# Side-chain substitutions in a minibinder against stringent starvation protein A

A phenylalanine on a helix near the N terminus marked one side of the site on the target, stringent starvation protein A from Alcaligenaceae. The site extended across a largely nonpolar patch to the C-terminal helical region. All structures and binding outcomes described here were computed, and none was measured.

Target sequence: MCNIFAHSFRKHLGVIMILYTNRQYSSPYALSVYATLLEKGLPFELRTIDLTAGEHTEASYSQLSLTSRVPTLTIDDFSLSESSAIIEYLEERYAPPDFASVFPHNPRHRARARQLQAWVRSDLGALREERQTTVIYGQKNLQPLSPEGQKAAHKLLAAADTLIDEEGGHLFGTWSIADVDFSVMLNRLCANGDPVPHKVQRYVERQSARPCVESWWAFARQQS

Starting binder, 94 residues: MDDERLRRRAEEALERFPEDPRASLRALGEAFAEAFGRRLALAHFALIDPDDEDPLRARRKLAAIAAVYFGSPEQERILDEVLERLLERLEERR

Predicted structure:
Amino acid sequence: MCNIFAHSFRKHLGVIMILYTNRQYSSPYALSVYATLLEKGLPFELRTIDLTAGEHTEASYSQLSLTSRVPTLTIDDFSLSESSAIIEYLEERYAPPDFASVFPHNPRHRARARQLQAWVRSDLGALREERQTTVIYGQKNLQPLSPEGQKAAHKLLAAADTLIDEEGGHLFGTWSIADVDFSVMLNRLCANGDPVPHKVQRYVERQSARPCVESWWAFARQQS
Amino acid sequence: MDDERLRRRAEEALERFPEDPRASLRALGEAFAEAFGRRLALAHFALIDPDDEDPLRARRKLAAIAAVYFGSPEQERILDEVLERLLERLEERR
């Protein structure tokens, strides 16, 4: 075969996907979309907006993002916010066999993955507040968990005990996007030094080492 | 970084690929992140799976890199040559 392939790499795409996140890279839901784009091998640019400066409320962003929130993904003349919706759209449009799936193949495992994604986005509020993702790349929170925080942490760890095997492997045998979402929620405890079972620590360490996750926190650490 | 240094660093990284594909990919990402001034290149190269059995997926990840990184004509030529050689290395590994 001739070298026509080499020239096809370099095409000027008038359209590149753009993922918008906050300046601090503190959104675990932006991370979830970021991981999906990388795992599928989709071309994208990563751009930040300054939420503390109110850039998300400026006309240029609110016309771009229906909900005026991060993450927002743009593709051509289409834009979409809400990380779960974005990931499902990418899964449908960029599906196997042409693109890697980010969900488990087994239907029951797929359902559990979606359950975990919805759960970490809707529940455990006290834990999310008292152990913000900034503990993963920045300063620890030295305050003990409140009673509400402890209750949320125990609930999370009970689920982890059920779902994580002693080896700390992927939740469903092979990697899925649920490993990003679940491990980041657990890492709020692990990175802060809160007590967790050994298998949970192993699981979080392995998931954090995956390039799509590790590279995100590297960006977050480089911000001031 | 001048083009000759970029070419030399990329060549050294590619030579490493058969023995340590992950180190090779990291070194390529570092070189092109510096050349294009965009650290996202580190992630893009790191996400190439040297053991992916599907050559179309590997090819697609390489194409995604080419689609995002623009620079001087020589930098782009070096990147394109490197991506082609990397694809050959990935296919040889199978």

At the start, the binder's third helix lay against target Y34, L38, F44, P211 and F219. Its fourth helix met target P43, the D98–A100 loop and that phenylalanine, F9, while its fifth reached target F9 and R10. Each candidate was built on and compared with the working design, meaning the best binder up to that point, and its substitutions were carried forward only if it improved on that design.

1. L62V shortened a fourth-helix leucine that rested against target F9. Our calculations indicated that the substitution was about neutral toward complex formation, and it was not kept. Valine still reached F9, which suggested that the smaller nonpolar side chain sufficed for this contact.

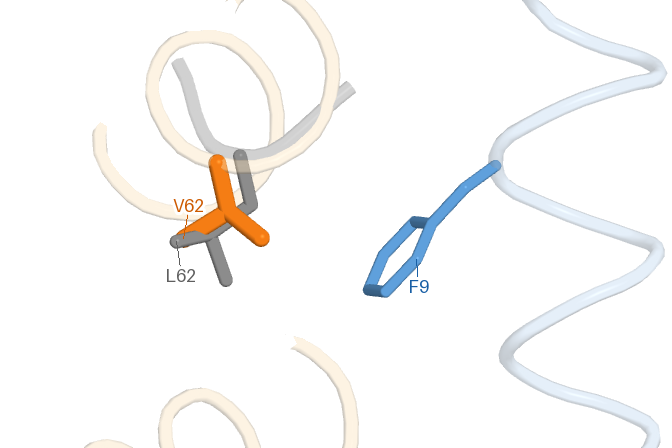
Binder substitution L62V beside target F9, with the old side chain in gray, the new one in orange and the target in blue. Throughout, dashed lines are the polar contacts of just the one model drawn; the discussion ignores those that don't recur across predictions.

2. This candidate combined L40M, R57L and A63K. Binder L40, in the third helix, lay against target Y34, F44 and F219; in the fourth, R57 met target A100 and A63 grazed target F9. The predicted effect was a large reduction in binding. The binder could not be placed reliably on the target, so no contacts were available to explain the loss.

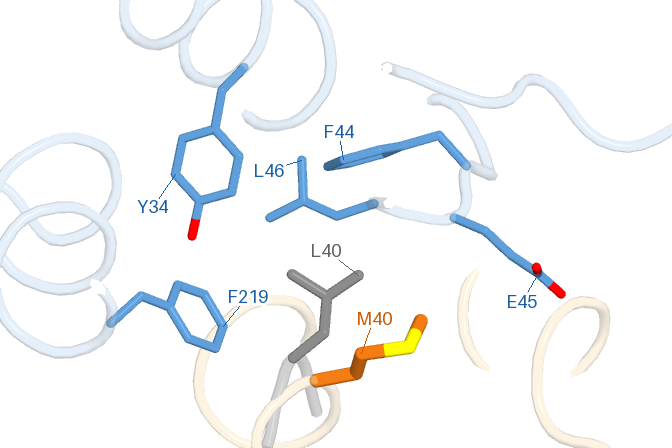
L40M, overlaid on the earlier design's pose, with target Y34, F44 and F219.

3. L47M replaced a third-helix leucine in contact with target L38, P211 and C212. With this substitution, recognition of the target was expected to improve greatly, and the candidate became the working design. Methionine kept those partners and added target E39, while binder E84 gained target F5. The longer, more flexible side chain may have fitted better between the target helices.

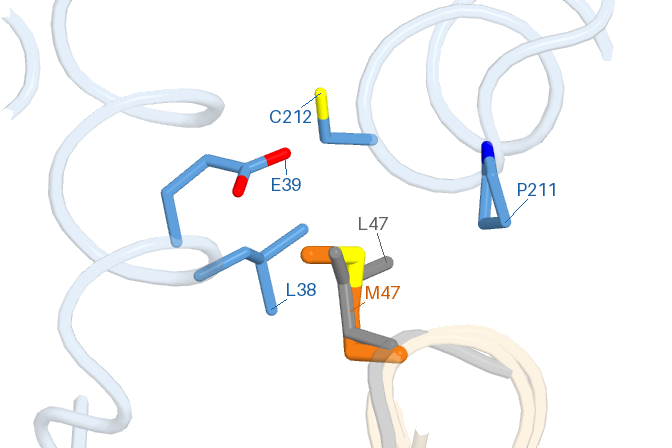
L47M among target L38, E39, P211 and C212.

4. V68R, D80E and E81I were made together. Binder V68, in the fourth helix, touched target P43 and F44; in the fifth, D80 met target A6 and formed a salt bridge with R10, while E81 had no stable partner. The modelled binder bound much less tightly. Its R68 hydrogen-bonded to the backbone of target F44 and reached E45 but left P43, and the salt bridge disappeared. No substitution could be blamed alone.

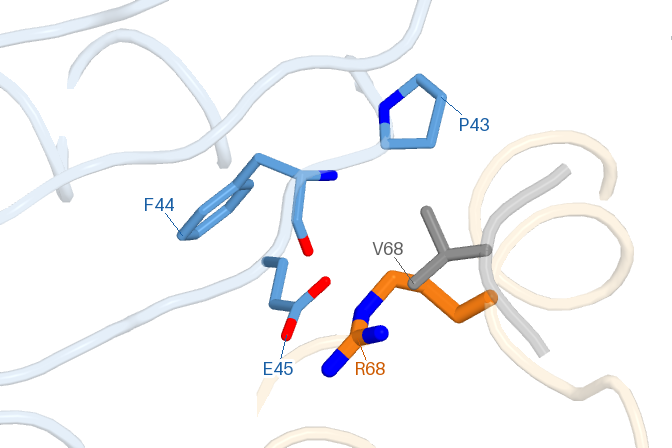
V68R beside target P43, F44 and E45.

5. L40P, M47A and R59Y altered the binder's leucine among the target aromatics, its methionine by target L38, and a fourth-helix arginine on target F9. Predicted binding was severely impaired. Binder Y59 met target F5 and F9 and hydrogen-bonded to S8, but P40 contacted only target E45, A47 kept only target L38, and binder R39 lost its hydrogen bond to target Q222. Proline, which lacks a backbone amide hydrogen, may have disturbed the third helix.

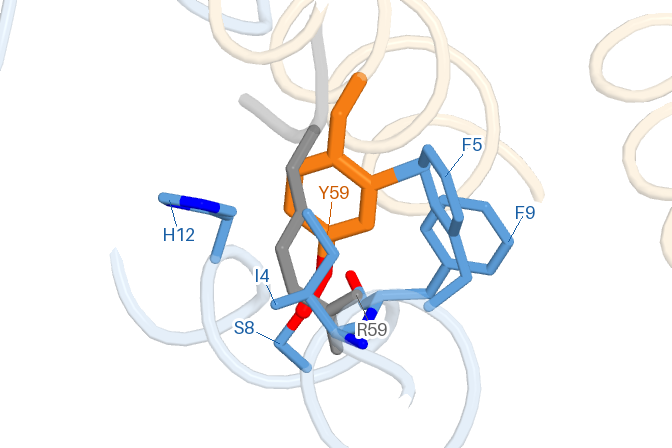
R59Y with target F5, S8 and F9.

6. L40Q alone replaced the leucine lying against target Y34, F44 and F219. Our calculations indicated that it disfavored complex formation. Glutamine hydrogen-bonded to the backbone of target F44 but gave up Y34 and F219. The new polar bond apparently did not repay the loss of nonpolar contact with those rings.

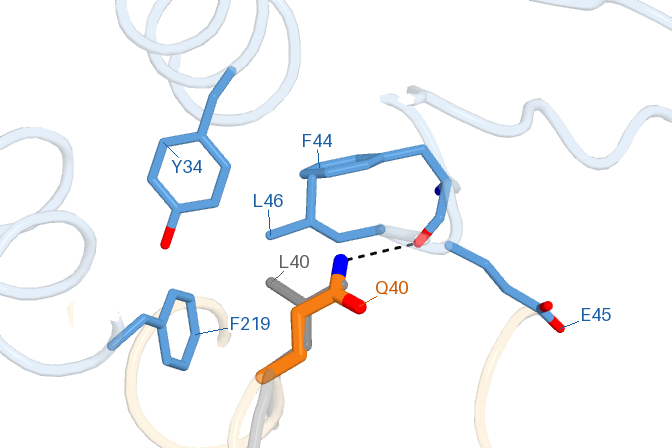
L40Q near target Y34, F44 and F219.

7. A63G, V68T and D80E changed the binder's alanine at the edge of target F9, its valine on target P43 and F44, and its aspartate paired with target R10. The variant improved predicted binding and became the working design. Binder G63 and T68 touched the target only lightly, and E80 had no lasting contact. However, binder R60 gained target G41, and binder A64 gained target G41 and L42, so the benefit may have come from a resettling of the fourth helix.

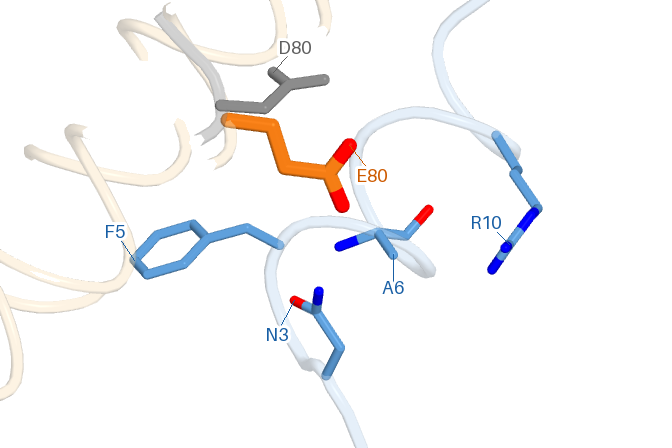
D80E with target A6 and R10.

8. L87Q placed an amide where a fifth-helix leucine met target F5. Recognition of the target was expected to continue essentially unaltered, and the substitution was not retained. Glutamine only brushed target N3 and F5, and binder R60 lost target G41, while binder H44 and T68 engaged target F44. These shifts may have offset one another.

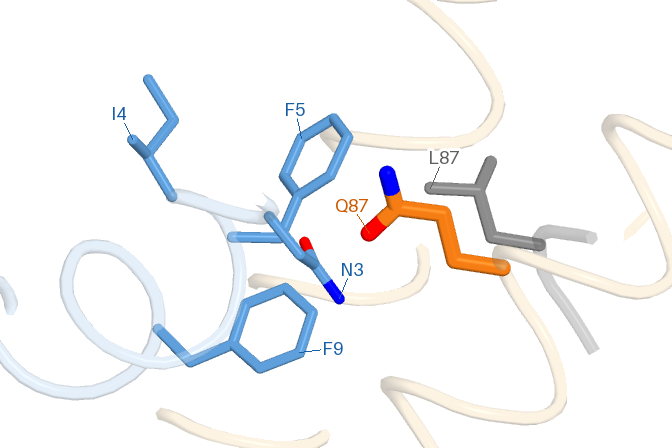
L87Q near target N3 and F5.

9. H44F, at a third-helix histidine on target L38, accompanied the reversions G63A and E80D, at binder residues with little or no target contact. As modelled, the binder held the target about as tightly as before, so the working design stood. The new phenylalanine reached both L38 and F44 of the target, but binder A64 lost target L42 and binder L87 lost target F5, possibly cancelling any gain.

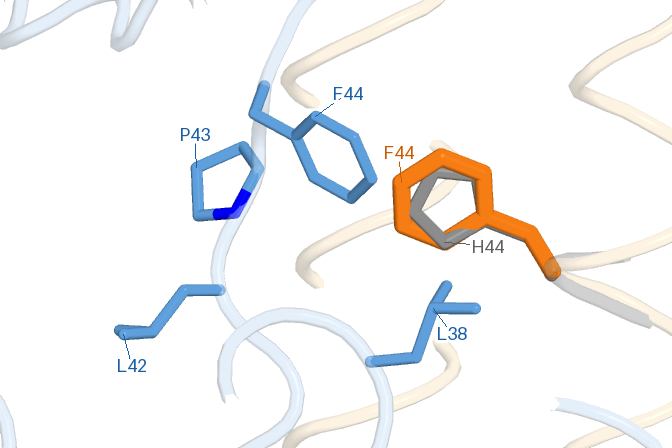
H44F beside target L38, P43 and F44.

10. This candidate carried H44V, R60L and L62Y. Binder H44 met target L38, and L62 skimmed target F5; R60 lay against target G41 and F99 and hydrogen-bonded to the D98 backbone. Computed binding was greatly impaired. Binder Y62 settled on target F5, but V44 scarcely reached target L38, L60 could not make the hydrogen bond, and binder A64 and A67 lost target G41 and P43, respectively. Together these changes suggested a displaced fourth helix.

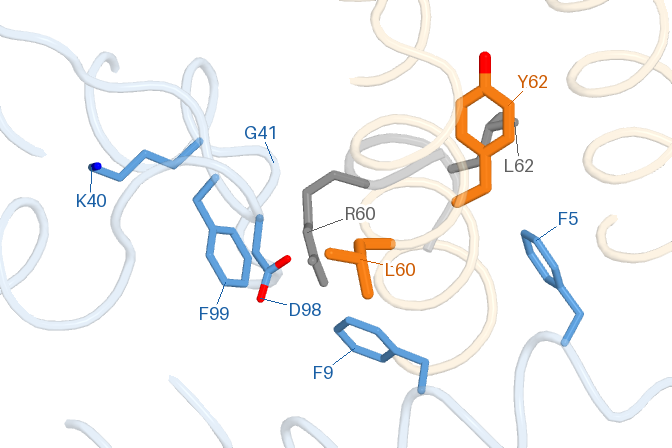
R60L and L62Y with target F5, F9, G41, D98 and F99.

11. H44F, M47A, T68V and Y69F were combined. Binder H44 and M47 shared target L38, with the methionine also reaching E39, P211 and C212; binder T68 grazed target P43 and F44, and loop residue Y69 had no stable partner. Our calculations indicated that the set favored complex formation, and it became the working design. Binder F44 spanned target L38 and F44, A47 kept only target L38, and V68 rested on target P43, although binder L40 left target Y34 and F44. The added ring may have complemented the smaller residue one helical turn away, but no single contribution was isolated.

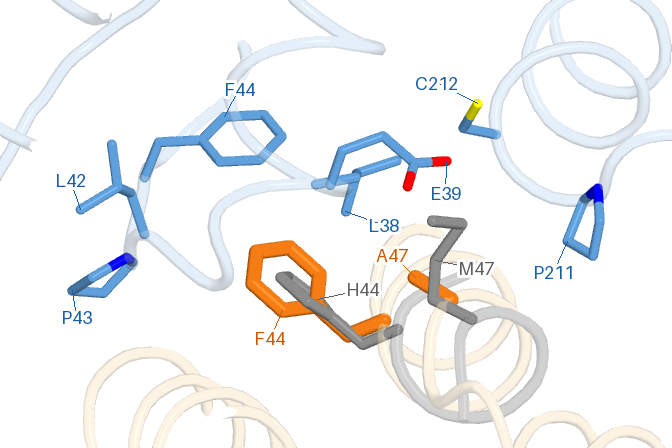
M47A and H44F with target L38, E39, F44, P211 and C212.

12. L40R came with E76K, E80K and E84Q in the fifth helix. Binder L40 now lay against target L46 and F219, E80 and E84 both met target F9, and E76 had no persistent contact. Recognition was predicted to deteriorate sharply, and no dependable arrangement of the complex emerged. A charge in the nonpolar site at binder position 40 was one plausible cause, and the loss of the fifth-helix acids another.

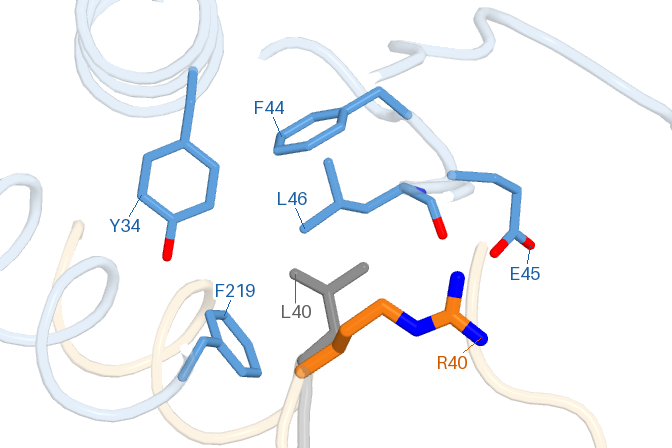
L40R, superimposed on the earlier design's pose, with target Y34, L46 and F219.

13. A43I, F69Q, L83K and E84Y were introduced together. Binder A43, in the third helix, lightly touched target Y34, L38 and S215; F69 had no regular partner, and L83 and E84 lay on target F9. The binder was expected to bind far less tightly. Its position on the target was too uncertain to interpret, although crowding by isoleucine or a lysine charge beside F9 could have contributed.

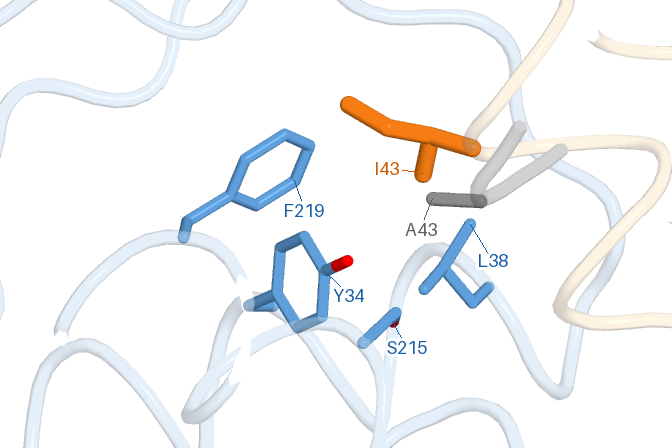
A43I among target Y34, L38, S215 and F219.

14. R59I, L62F and E80Q all changed binder residues around target F9, which R59 grazed along with A6, and which L62 and E80 contacted more fully. In the calculations, they left the binder holding the target much more weakly. No trustworthy model of the complex resulted, so the cause remained unresolved.

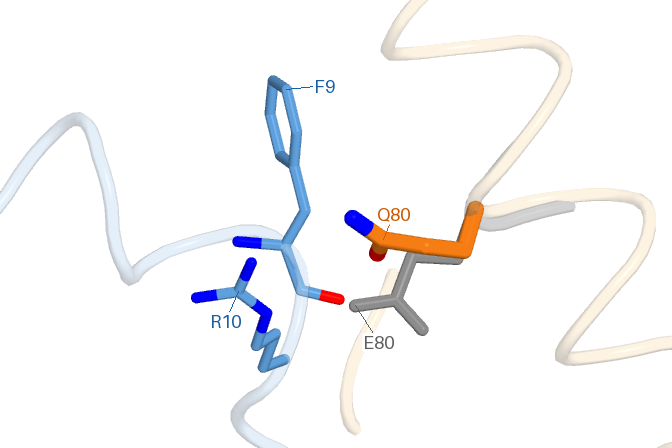
E80Q, placed on the earlier design's pose, beside target F9 and R10.

15. F44Y, D54Q and V68H replaced the binder's phenylalanine on target L38 and F44, a loop aspartate skimming target P97, and the valine on target P43. Modelled binding was strongly impaired. Binder Y44 and H68 both hydrogen-bonded to the backbone of target F44, H68 left target P43, and Q54 found no stable partner. Removing water from these polar groups may have cost more than their bonds returned.

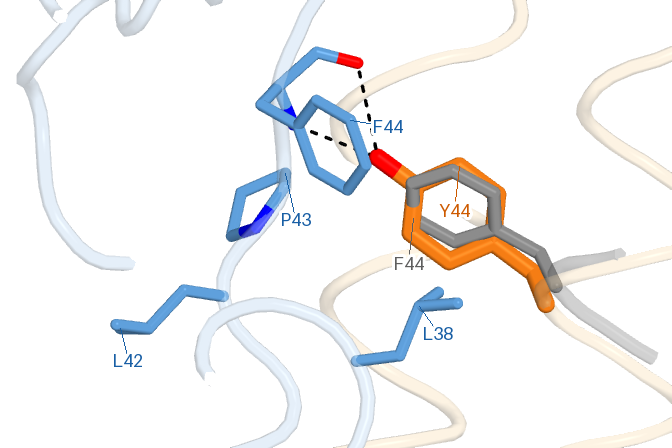
Binder F44Y against target L38, P43 and F44.

16. L40P, F44H and G63A altered the binder's leucine on target L46 and F219, its phenylalanine on target L38 and F44, and its glycine bordering target F9. Our calculations indicated that they strongly disfavored complex formation. Histidine kept the phenylalanine's partners and alanine made no lasting contact, while proline only skirted target F44, E45 and L46. Given the earlier results at binder position 40, proline was the likeliest cause.

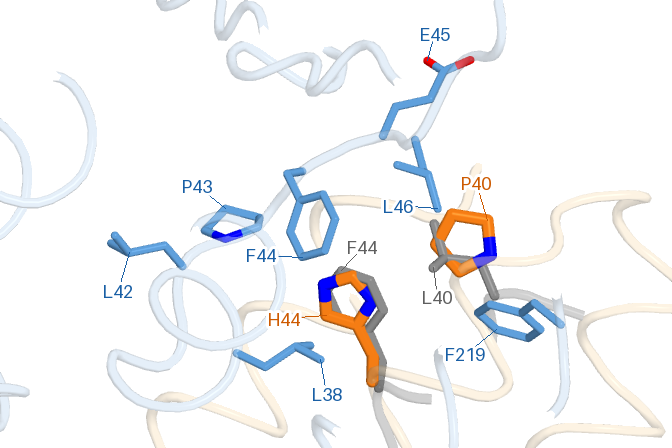
Binder F44H and L40P with target L38, F44, L46 and F219.

17. F44S, A66K and A67M replaced the same binder phenylalanine and the fourth-helix alanines that met target F9 and P43, respectively. Their effect was to reduce predicted binding greatly. Methionine retained target P43, but serine hardly reached target L38, and lysine only brushed target N3 and F5. Binder L62 and L83 also lost target F9, and binder L40 lost target F219, suggesting that both sides of the interface had loosened.

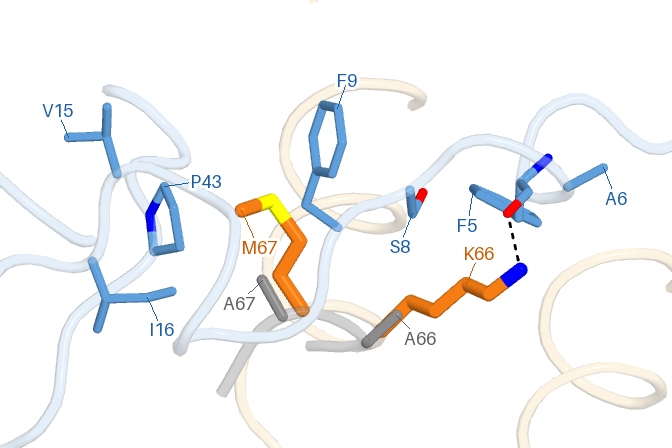
A67M and A66K with target F5, F9 and P43.

The best design overall was candidate 11, which differed from the start by H44F, L47A, A63G, Y69F and D80E. It was predicted to bind far better than the starting binder, and its interface was modelled with confidence.

Final binder sequence: MDDERLRRRAEEALERFPEDPRASLRALGEAFAEAFGRRLALAFFAAIDPDDEDPLRARRKLGAIAAVFFGSPEQERILEEVLERLLERLEERR

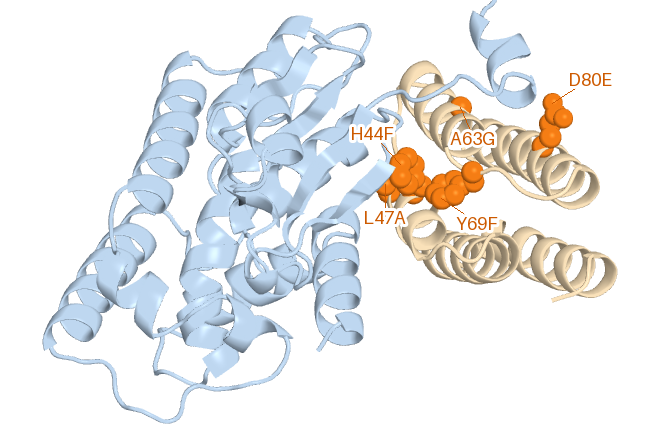
The whole final complex, with the target in pale blue, the binder in pale orange and the side chains that differ from the start as orange spheres.

The predictions favored a largely nonpolar binding face. On the binder's third helix, they preferred leucine at position 40, against target L46 and F219. Near target L38, methionine was better than leucine at binder position 47, although alanine served there in the best combination, alongside phenylalanine at 44. On the fourth helix, small nonpolar residues at 64, 67 and 68 covered target P43, and arginine at 60 bonded to the backbone of target D98. Binder L62, A66, E80, L83, E84 and L87 surrounded target F9, whereas the original salt bridge to target R10 was dispensable.

The predictions went against every candidate that replaced binder L40, and against those that put arginine or histidine at 68, valine, serine or tyrosine at 44, or lysine in the positions around target F9. Most of these substitutions were tested only in combination, so their individual costs remained uncertain. No candidate that gained a hydrogen bond to the backbone of target F44 improved predicted binding, and the calculations instead favored keeping nonpolar side chains against that part of the target.